# A minibinder against a Schaalia histidine phosphatase

The starting design is a 79-residue minibinder made of helices and strands. Its target is a histidine phosphatase from Schaalia, and the modelling cannot say with confidence where it sits on that protein. All structures and binding effects described here come from calculation, not from experiment.

Target sequence: MAAPPCSVNNGEMEHTLVLVRHAHAEPYADGGDHARPLSSRGHEQARLLGQRLAQILPTCDVAVYSDARRTQETAEHLLRACPAEVAWADRSLYTAYPKDILTLISQINDARTLVIIGHEPTISEVGSLLAIDSHAISRGVPTATALVLRHNAEWSTLHDQQCELEVLYQG

Starting binder sequence: MKLRVRITEEELERFIKEYPKAAKLAFFFGLKPVERSGEEITYVLSEESMKMLQRIFEQHPELREDLQALFALIEEANR

Predicted structure:
């Protein structure tokens, strides 16, 4: 049999979406909000969150993060613990609305694990749209919190209230 | 809008061997197989996926060789 890409119609594959609010950041930076770095507390939060994620993710296929300094620094810690096959910063995530993140998710093909690192309130809003039960995140989430959302459908068909939610805190 | 890309299995296997990171990008974000005719596979690439790949190309010098190879493959496949 020829070896076509077989992800289409191959039965159920568990897919994991991880939405992360960046770690604690300094309140000011000379370059403005976009340039705010992680605080010392934020660096430790991100390191510990990375260790937690590495323990539960089977793989990290794709990681995409806002190009703000605080999200890039958060990503550096997470990806050191849990390297991604492909990772990049995307400036569109700095000012994204929930629909922008949902559109990005819909473009994913054949990855098992997608990590998105961004900002509140958008991270918790997307999590709330997708989770079957979103009570734990209804008021938003602390810095360095990961929303682990699991489901078995294709990424392009992922929609409201289809994911089982697990919340990983690092406060 | 969608771009259709037709390539042979041989061309694809050669691309995967030469540019494994570009191949991962293509299959993670871009090319969905929709049809097979003999040794030829037809893929589709959405406008949104192409825009994403172009943003990555513009913003990430470390991926430019990989993405140039992917774009060249797409261009050849559409001739």
């Amino acid at each position: 049999m020829a070896a076509p890409p077989c992800s289409v119609n191959n039965g159920e594959m568990e897919h994991t979406l991880v939405l992360v609010r960046h770690a604690h950041a300094e309140p000011y930076a000379d370059g403005g909000d976009h340039a705010r770095p992680l605080s010392s507390r934020g660096h430790e939060q991100a390191r510990l969150l990375g260790q937690r994620l590495a323990q539960i993710l089977p793989t990290c296929d794709v990681a995409v993060y806002s190009d703000a300094r605080r999200t890039q620094e958060t990503a550096e810690h997470l990806l050191r613990a849990c390297p991604a096959e492909v990772a990049w910063a995307d400036r569109s995530l700095y000012t994204a609305y929930p629909k922008d993140i949902l559109t990005l998710i819909s473009q994913i093909n054949d990855a098992r694990t997608l990590v998105i690192i961004g900002h509140e309130p958008t991270i918790s809003e997307v999590g709330s749209l997708l989770a079957i039960d979103s009570h734990a995140i209804s008021r938003g989430v602390p810095t360095a919190t990961a929303l682990v959302l699991r489901h078995n459908a294709e990424w392009s068909t992922l929609h409201d209230q289809q994911c089982e939610l697990e919340v990983l805190y690092q406060g | 809008m969608k771009l259709r890309v037709r390539i042979t299995e041989e061309e694809l296997e050669r691309f995967i061997k030469e540019y494994p990171k570009a191949a991962k990008l293509a299959f993670f974000f871009g090319l969905k197989p929709v049809e097979r005719s003999g040794e030829e596979i037809t893929y589709v690439l959405s406008e949104e996926s192409m825009k994403m790949l172009q943003r990555i190309f513009e913003q990430h010098p470390e991926l430019r060789e990989d993405l140039q190879a992917l774009f060249a493959l797409i261009e050849e496949a559409n001739r």

Each variant is made from the working design, meaning the best design up to that point. Substitutions are always in the binder, and target residues are identified as such.

## The loop after helix 3 and the face of helix 2

Binding-wise, the His60Asn variant is predicted to be improved. The uncertain placement of the starting design leaves no histidine contacts to compare. Asn60, in the loop after helix 3, rests against the target's Trp88 and hydrogen-bonds to the backbone of the target's Ala89. Both lie in a strand, and a short amide side chain is well suited to pairing with exposed strand backbone, which may help fix the binder in place. This variant becomes the working design.

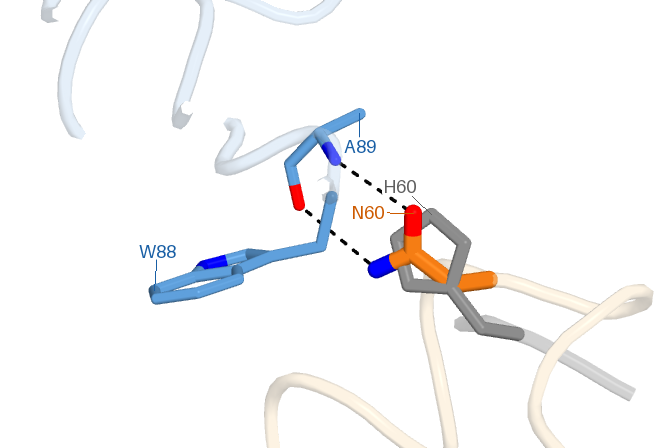
His60Asn beside the target's Trp88 and Ala89, with the old side chain in gray, the new one in orange and target residues in blue. These views use one predicted model apiece and draw its polar contacts as dashes; some don't hold up in repeat predictions, and the text doesn't count them.

With Phe28Tyr/Glu62Gln, the binder is expected to hold the target more firmly. Phe28, in helix 2, already lies against the target's Asp61, Val62, Val86, Asp110 and Ala111, and its backbone hydrogen-bonds to that of the target's Asn109. Tyrosine keeps all of this and adds a hydrogen bond to the target's Glu85, as suits a ring with a polar tip among valines and acidic residues. In helix 4, Glu62 has no lasting contact, and Gln62 only grazes the target's Ala87. The tyrosine is the likelier source of the gain, but neither substitution is tested alone. Both are carried forward.

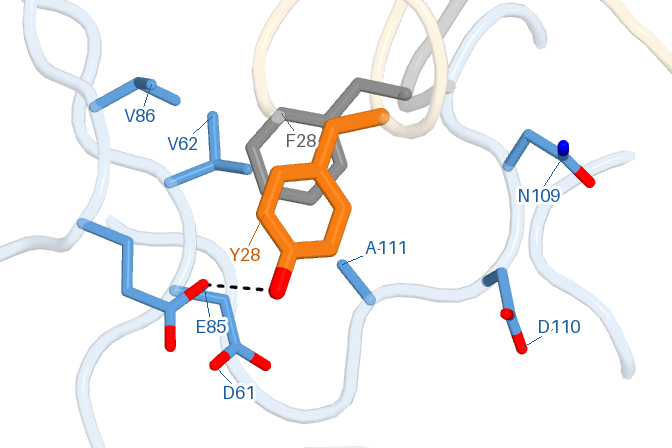
Phe28Tyr among the target's Asp61, Val62, Glu85, Val86, Asn109, Asp110 and Ala111.

## Along the target strand from Val86 to Asp90

For the binder carrying Arg55Ala, the computed association with the target is about on par with the working design. Arg55, in helix 3, forms a salt bridge with the target's Asp90, whereas alanine sits against the target's Trp88. Elsewhere, the binder's Lys24 gains a salt bridge with the target's Glu85, and its Phe29 reaches the target's Val62 and Val86. Against that, the binder's Leu25 leaves the target's Trp88, and its Gln59 loses its packing and hydrogen bond with the target's Arg91. Gains and losses appear to cancel, so the bridge to Asp90 seems dispensable here. The working design keeps Arg55.

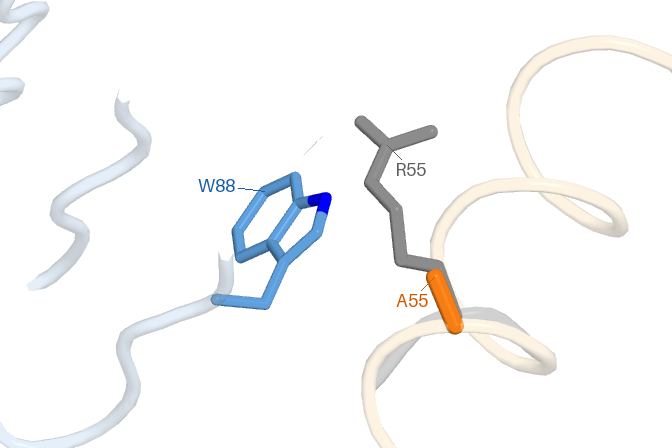
Arg55Ala near the target's Trp88, with the old binder superimposed on the new pose.

The Leu25Lys variant is built from the working design, and toward the target it is the stronger binder in the prediction. Leu25, in helix 2, touches the target's Val86 and Trp88, while lysine keeps only Val86. The gains lie elsewhere: the binder's Phe29 meets the target's Val86, its Lys32 hydrogen-bonds to the backbone of the target's Ser106, and its Ser46 hydrogen-bonds to the target's Gln107. The backbone bond from Tyr28 to the target's Asn109 is lost, as is the contact of Phe29 with the target's Ile108. Lysine's hydrocarbon stem can partly stand in for leucine, and the benefit may come from the rearranged contacts around it. Lys25 is adopted.

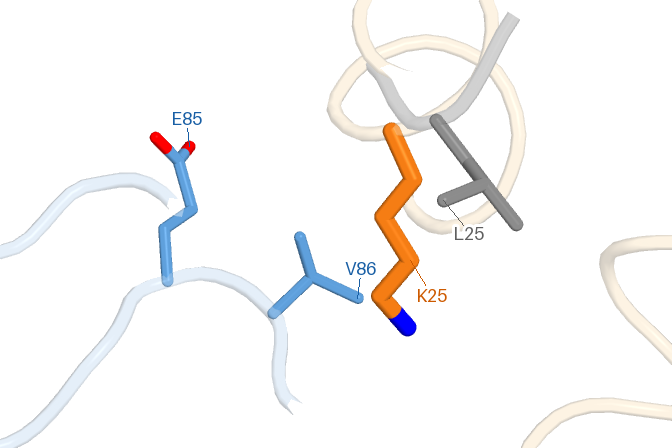
Leu25Lys near the target's Glu85 and Val86, with the old binder superimposed on the new pose.

## Helix 3 opposite the target's Gln107

Met52Gln is predicted to impair binding severely. Met52, in helix 3, leans on Gln107 in a target helix, and with glutamine in its place the binder no longer has a reliable position on the target. The side chains are similar in length, which suggests that the trouble is polarity: an amide is costly to shield from water unless it finds hydrogen-bond partners. Met52 stays.

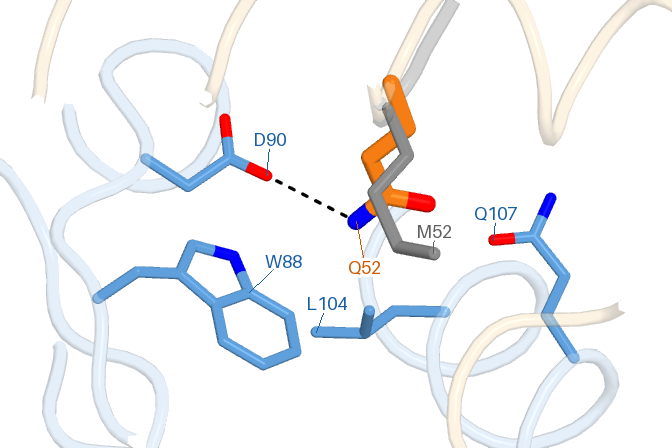
Met52Gln with the target's Trp88, Asp90, Leu104 and Gln107.

The next change is Met52Gln/Ala72Glu, and the modelled hold on the target is far looser. Where methionine packs against the target's Gln107, glutamine only brushes that residue and the target's Leu104. Position 72, in helix 4, makes no persistent contact as either residue. The binder's Tyr28, Glu48 and Arg55 lose their packing against the target's Glu85, Gln107 and Asp90, respectively, while its Leu12 picks up the target's Pro4. The result resembles that of Met52Gln alone, with no rescue by Glu72. Neither is kept.

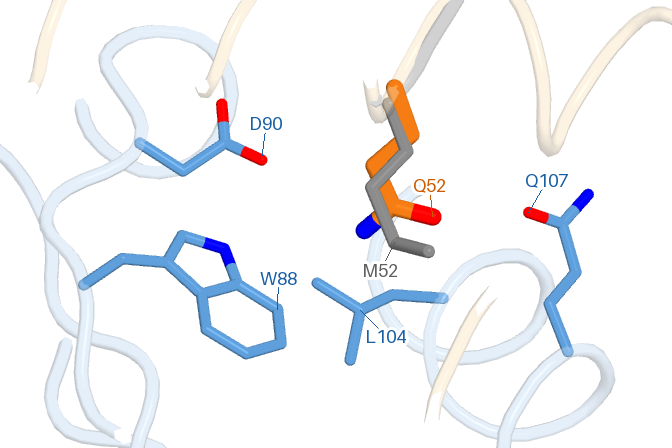
Met52Gln, from the Met52Gln/Ala72Glu variant, with the target's Trp88, Asp90, Leu104 and Gln107.

In predicted binding, the Met52Gln/Asp66Gln variant is greatly impaired. It again replaces the methionine that meets the target's Gln107, along with a helix 4 aspartate that has no stable target contact. The complex is too uncertain for new contacts to be read. Because Met52Gln is so damaging by itself, this pair says little about position 66. The working design is unchanged.

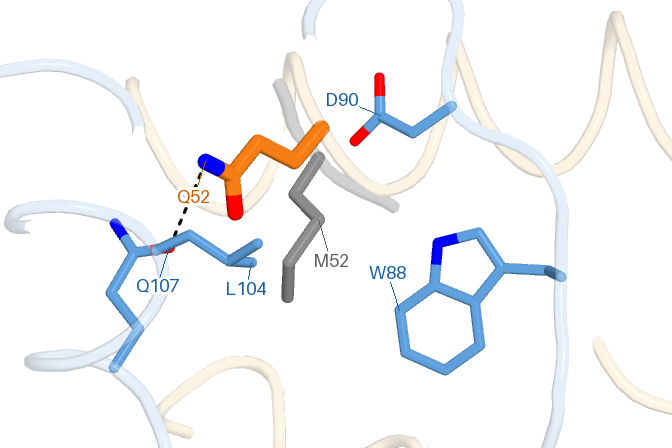
Met52Gln, from the Met52Gln/Asp66Gln variant, with the target's Trp88, Asp90, Leu104 and Gln107.

## Around the target's Asp90 and Arg91, and out to helix 4

With Ile41Leu/Arg55Lys, the binder is computed to hold the target much less firmly. Ile41, in strand 3, touches the target's Cys6, whereas leucine finds no regular partner. In the current working design, Arg55 lies along the target's Asp90, Arg91 and Ser92, with a salt bridge to Asp90. Lysine keeps the bridge but packs against the target's Trp88 and Asp90.

The binder also shifts. Helix 2 gains contacts with the target's Ile108, Asn109 and Asp110, while the binder's Glu48 leaves the target's Thr103, its Ser49 loses a backbone hydrogen bond to the target's Gln107, and its Glu58 loses a salt bridge with the target's Arg91. Preserving the charge evidently does not preserve the interface. Since alanine is tolerated at position 55 in an earlier design, the loss cannot simply be blamed on removing arginine, and either substitution could be responsible. Both are dropped.

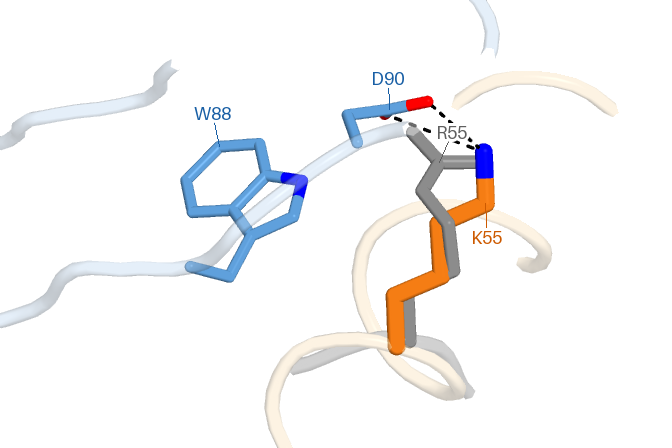
Arg55Lys beside the target's Trp88 and Asp90, with the old binder superimposed on the new pose.

For the binder carrying Glu35Asp/Gln59Arg, the predicted association is strongly disfavored relative to the working design. Glu35, in strand 2, has no consistent contact with the target. Gln59, in helix 3, rests on the target's Arg91 and hydrogen-bonds to its backbone and to the target's Asp67. The variant cannot be placed with confidence. A longer, positive side chain beside the target's arginine could disrupt those bonds, although an effect of Asp35 cannot be excluded. Neither substitution is retained.

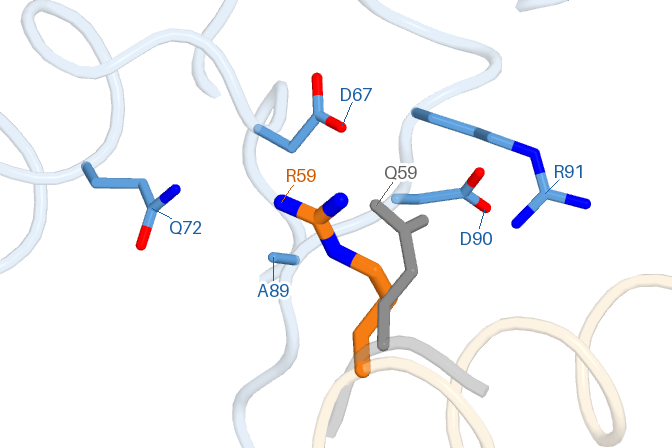
Gln59Arg with the target's Asp67, Gln72, Ala89, Asp90 and Arg91, with the variant superimposed on the earlier design's pose.

Built from the same working design, the Asp66Gln variant is modelled as much the weaker binder. Asp66 does not steadily touch the target, yet replacing it is enough to leave the binder without a well-defined placement. The contacts do not explain this, though the negative charge might matter to helix 4 or to the binder's overall electrostatics. Asp66 stays.

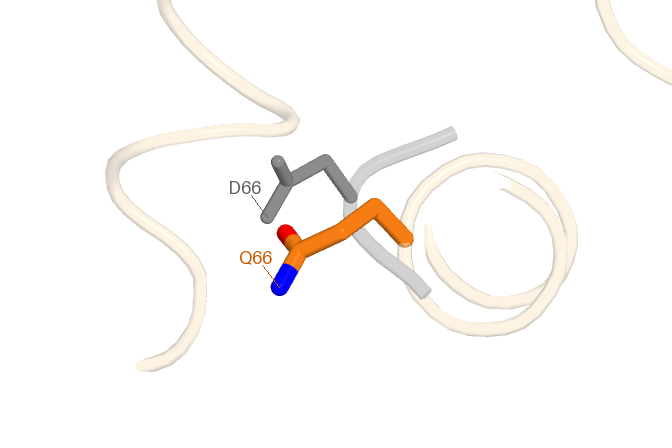
Asp66Gln, with no target residue near enough to be drawn.

## Between the target's Trp88 and its Ile108 loop

Lys25Leu/Phe57Ala is expected to improve binding. The restored leucine touches the target's Trp88 as well as its Val86, while position 57, in helix 3, has no lasting target contact before or after. The binder shifts: its Lys24 meets the target's Val86, its Phe29 trades the target's Val86 for Gln107, and its Tyr28 regains the backbone bond to the target's Asn109. The hydrogen bonds from the binder's Lys32 and Ser46 disappear.

This variant differs only by Phe57Ala from the earlier design that Leu25Lys displaced. That points to a benefit from Ala57 when position 25 is leucine, perhaps through altered packing within the binder, but it does not show that leucine beats lysine. Both substitutions enter the working design.

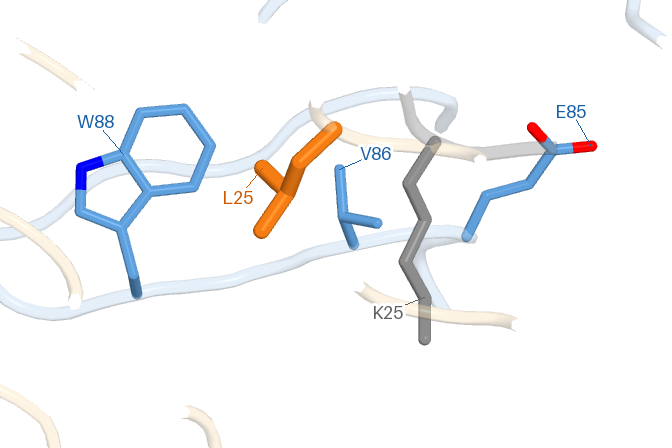
Lys25Leu beside the target's Glu85, Val86 and Trp88.

When the change is Ser49Thr, the predicted hold on the target is far looser. Either residue at this helix 3 position only skims the target's Gln107, and farther away Asn60 loses its packing against the target's Ala89. So small a difference in contacts hardly accounts for so large an effect. Threonine branches close to the backbone and may fit this helix poorly. Ser49 is retained.

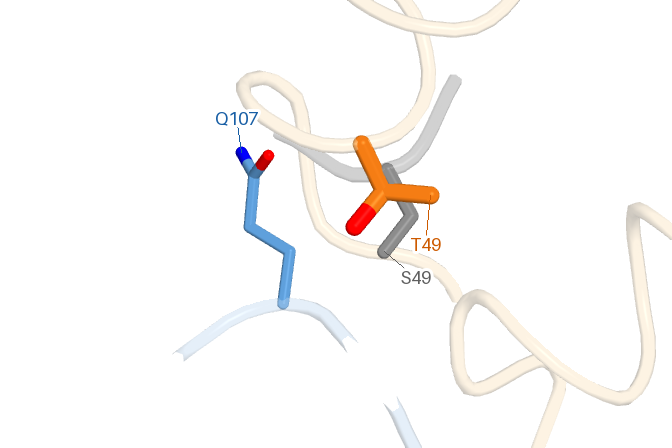
Ser49Thr next to the target's Gln107.

Binding-wise, the Leu63Met variant is computed to be impaired. Both leucine and methionine, in helix 4, make only glancing contact with the target's Ala87 and Trp88, so the contacts offer no explanation. Leucine's more compact shape may support the edge of the interface better. The working design keeps Leu63.

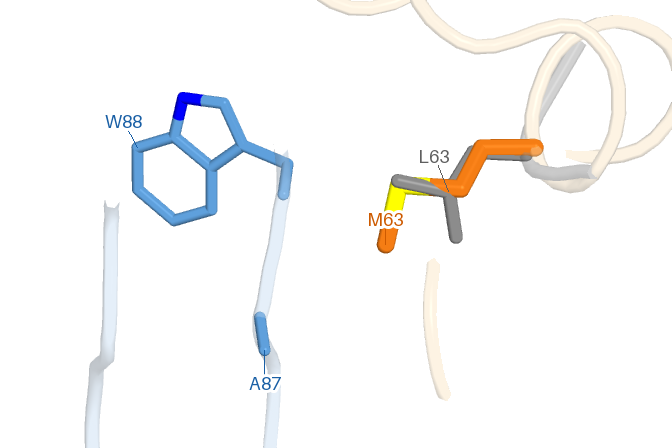
Leu63Met near the target's Ala87 and Trp88.

With Glu13Val/Tyr28Asp, the binder is predicted to hold the target far less firmly. Glu13, in helix 1, has no sustained target contact. Tyr28 spans the target's Asp61, Val62, Glu85, Val86, Asp110 and Ala111, with hydrogen bonds to the target's Glu85 and Asn109. The variant has no dependable bound arrangement. Aspartate removes the ring and brings negative charge to an acidic patch, a plausible cause, although Val13 is not tested separately. Both are discarded.

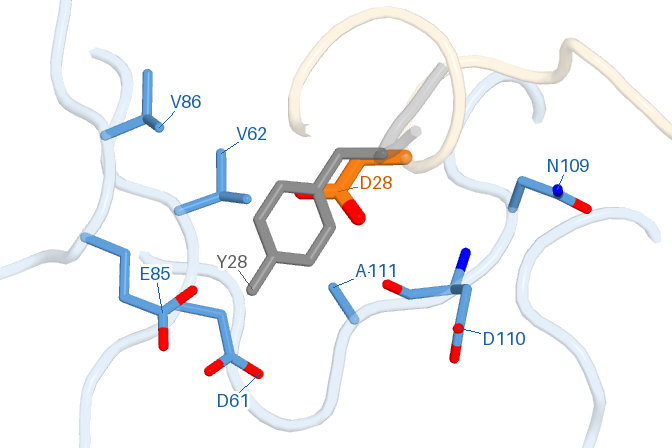
Tyr28Asp among the target's Asp61, Val62, Glu85, Val86, Asn109, Asp110 and Ala111.

For the binder carrying Ile56Val, the modelled association is disfavored relative to the working design. Both side chains reach from helix 3 to the target's Trp88, but in the variant the binder's Lys24 comes off the target's Val86, and Tyr28 loses its packing against the target's Glu85. Valine is one carbon smaller, and the reduced bulk against the tryptophan may change how helix 2 is seated. Ile56 stays.

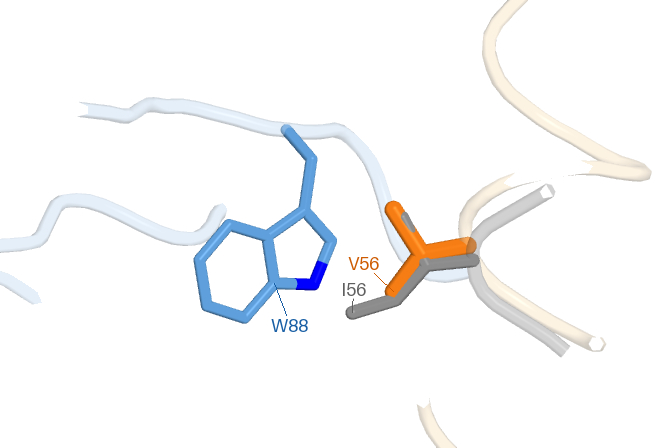
Ile56Val against the target's Trp88.

## The interface as a whole

The best design overall is the one produced by Lys25Leu/Phe57Ala. Relative to the start it carries Phe28Tyr/Phe57Ala/His60Asn/Glu62Gln, with position 25 back at leucine. Its predicted binding is far better than that of the starting design, and its interface is modelled with confidence.

Final binder sequence: MKLRVRITEEELERFIKEYPKAAKLAFYFGLKPVERSGEEITYVLSEESMKMLQRIAEQNPQLREDLQALFALIEEANR

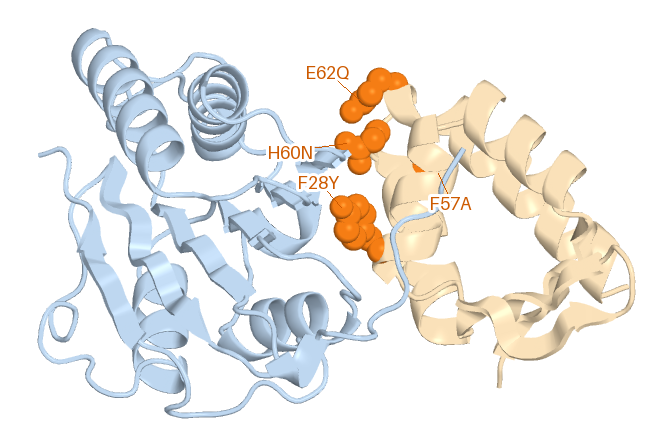
The whole final complex, with the target in pale blue, the binder in pale orange and side chains that differ from the start as orange spheres.

The predictions favor a binder that covers the target's Val86 and Trp88 with nonpolar side chains. The binder's Leu25, Phe29, Met52 and Ile56 gather around the tryptophan, while Leu25 and the stem of Lys24 cover the valine. Beside them, the favored design has tyrosine at position 28, offering a ring and a hydrogen bond to the target's acidic patch, and neutral amides at positions 59 and 60, bonding to the target backbone at Arg91 and Ala89. Arg55 pairs with the target's Asp90, although alanine does about as well in an earlier design. Position 25 also accepts lysine, and alanine appears preferable to phenylalanine at position 57.

The predictions argue against glutamine at position 52 and the smaller valine at position 56. Negative charge at 28 and positive charge at 59 also look unfavorable, though that evidence comes only from paired substitutions. Ser49, Leu63 and Asp66 are best left alone, because even mild changes there weaken computed binding despite little or no contact with the target.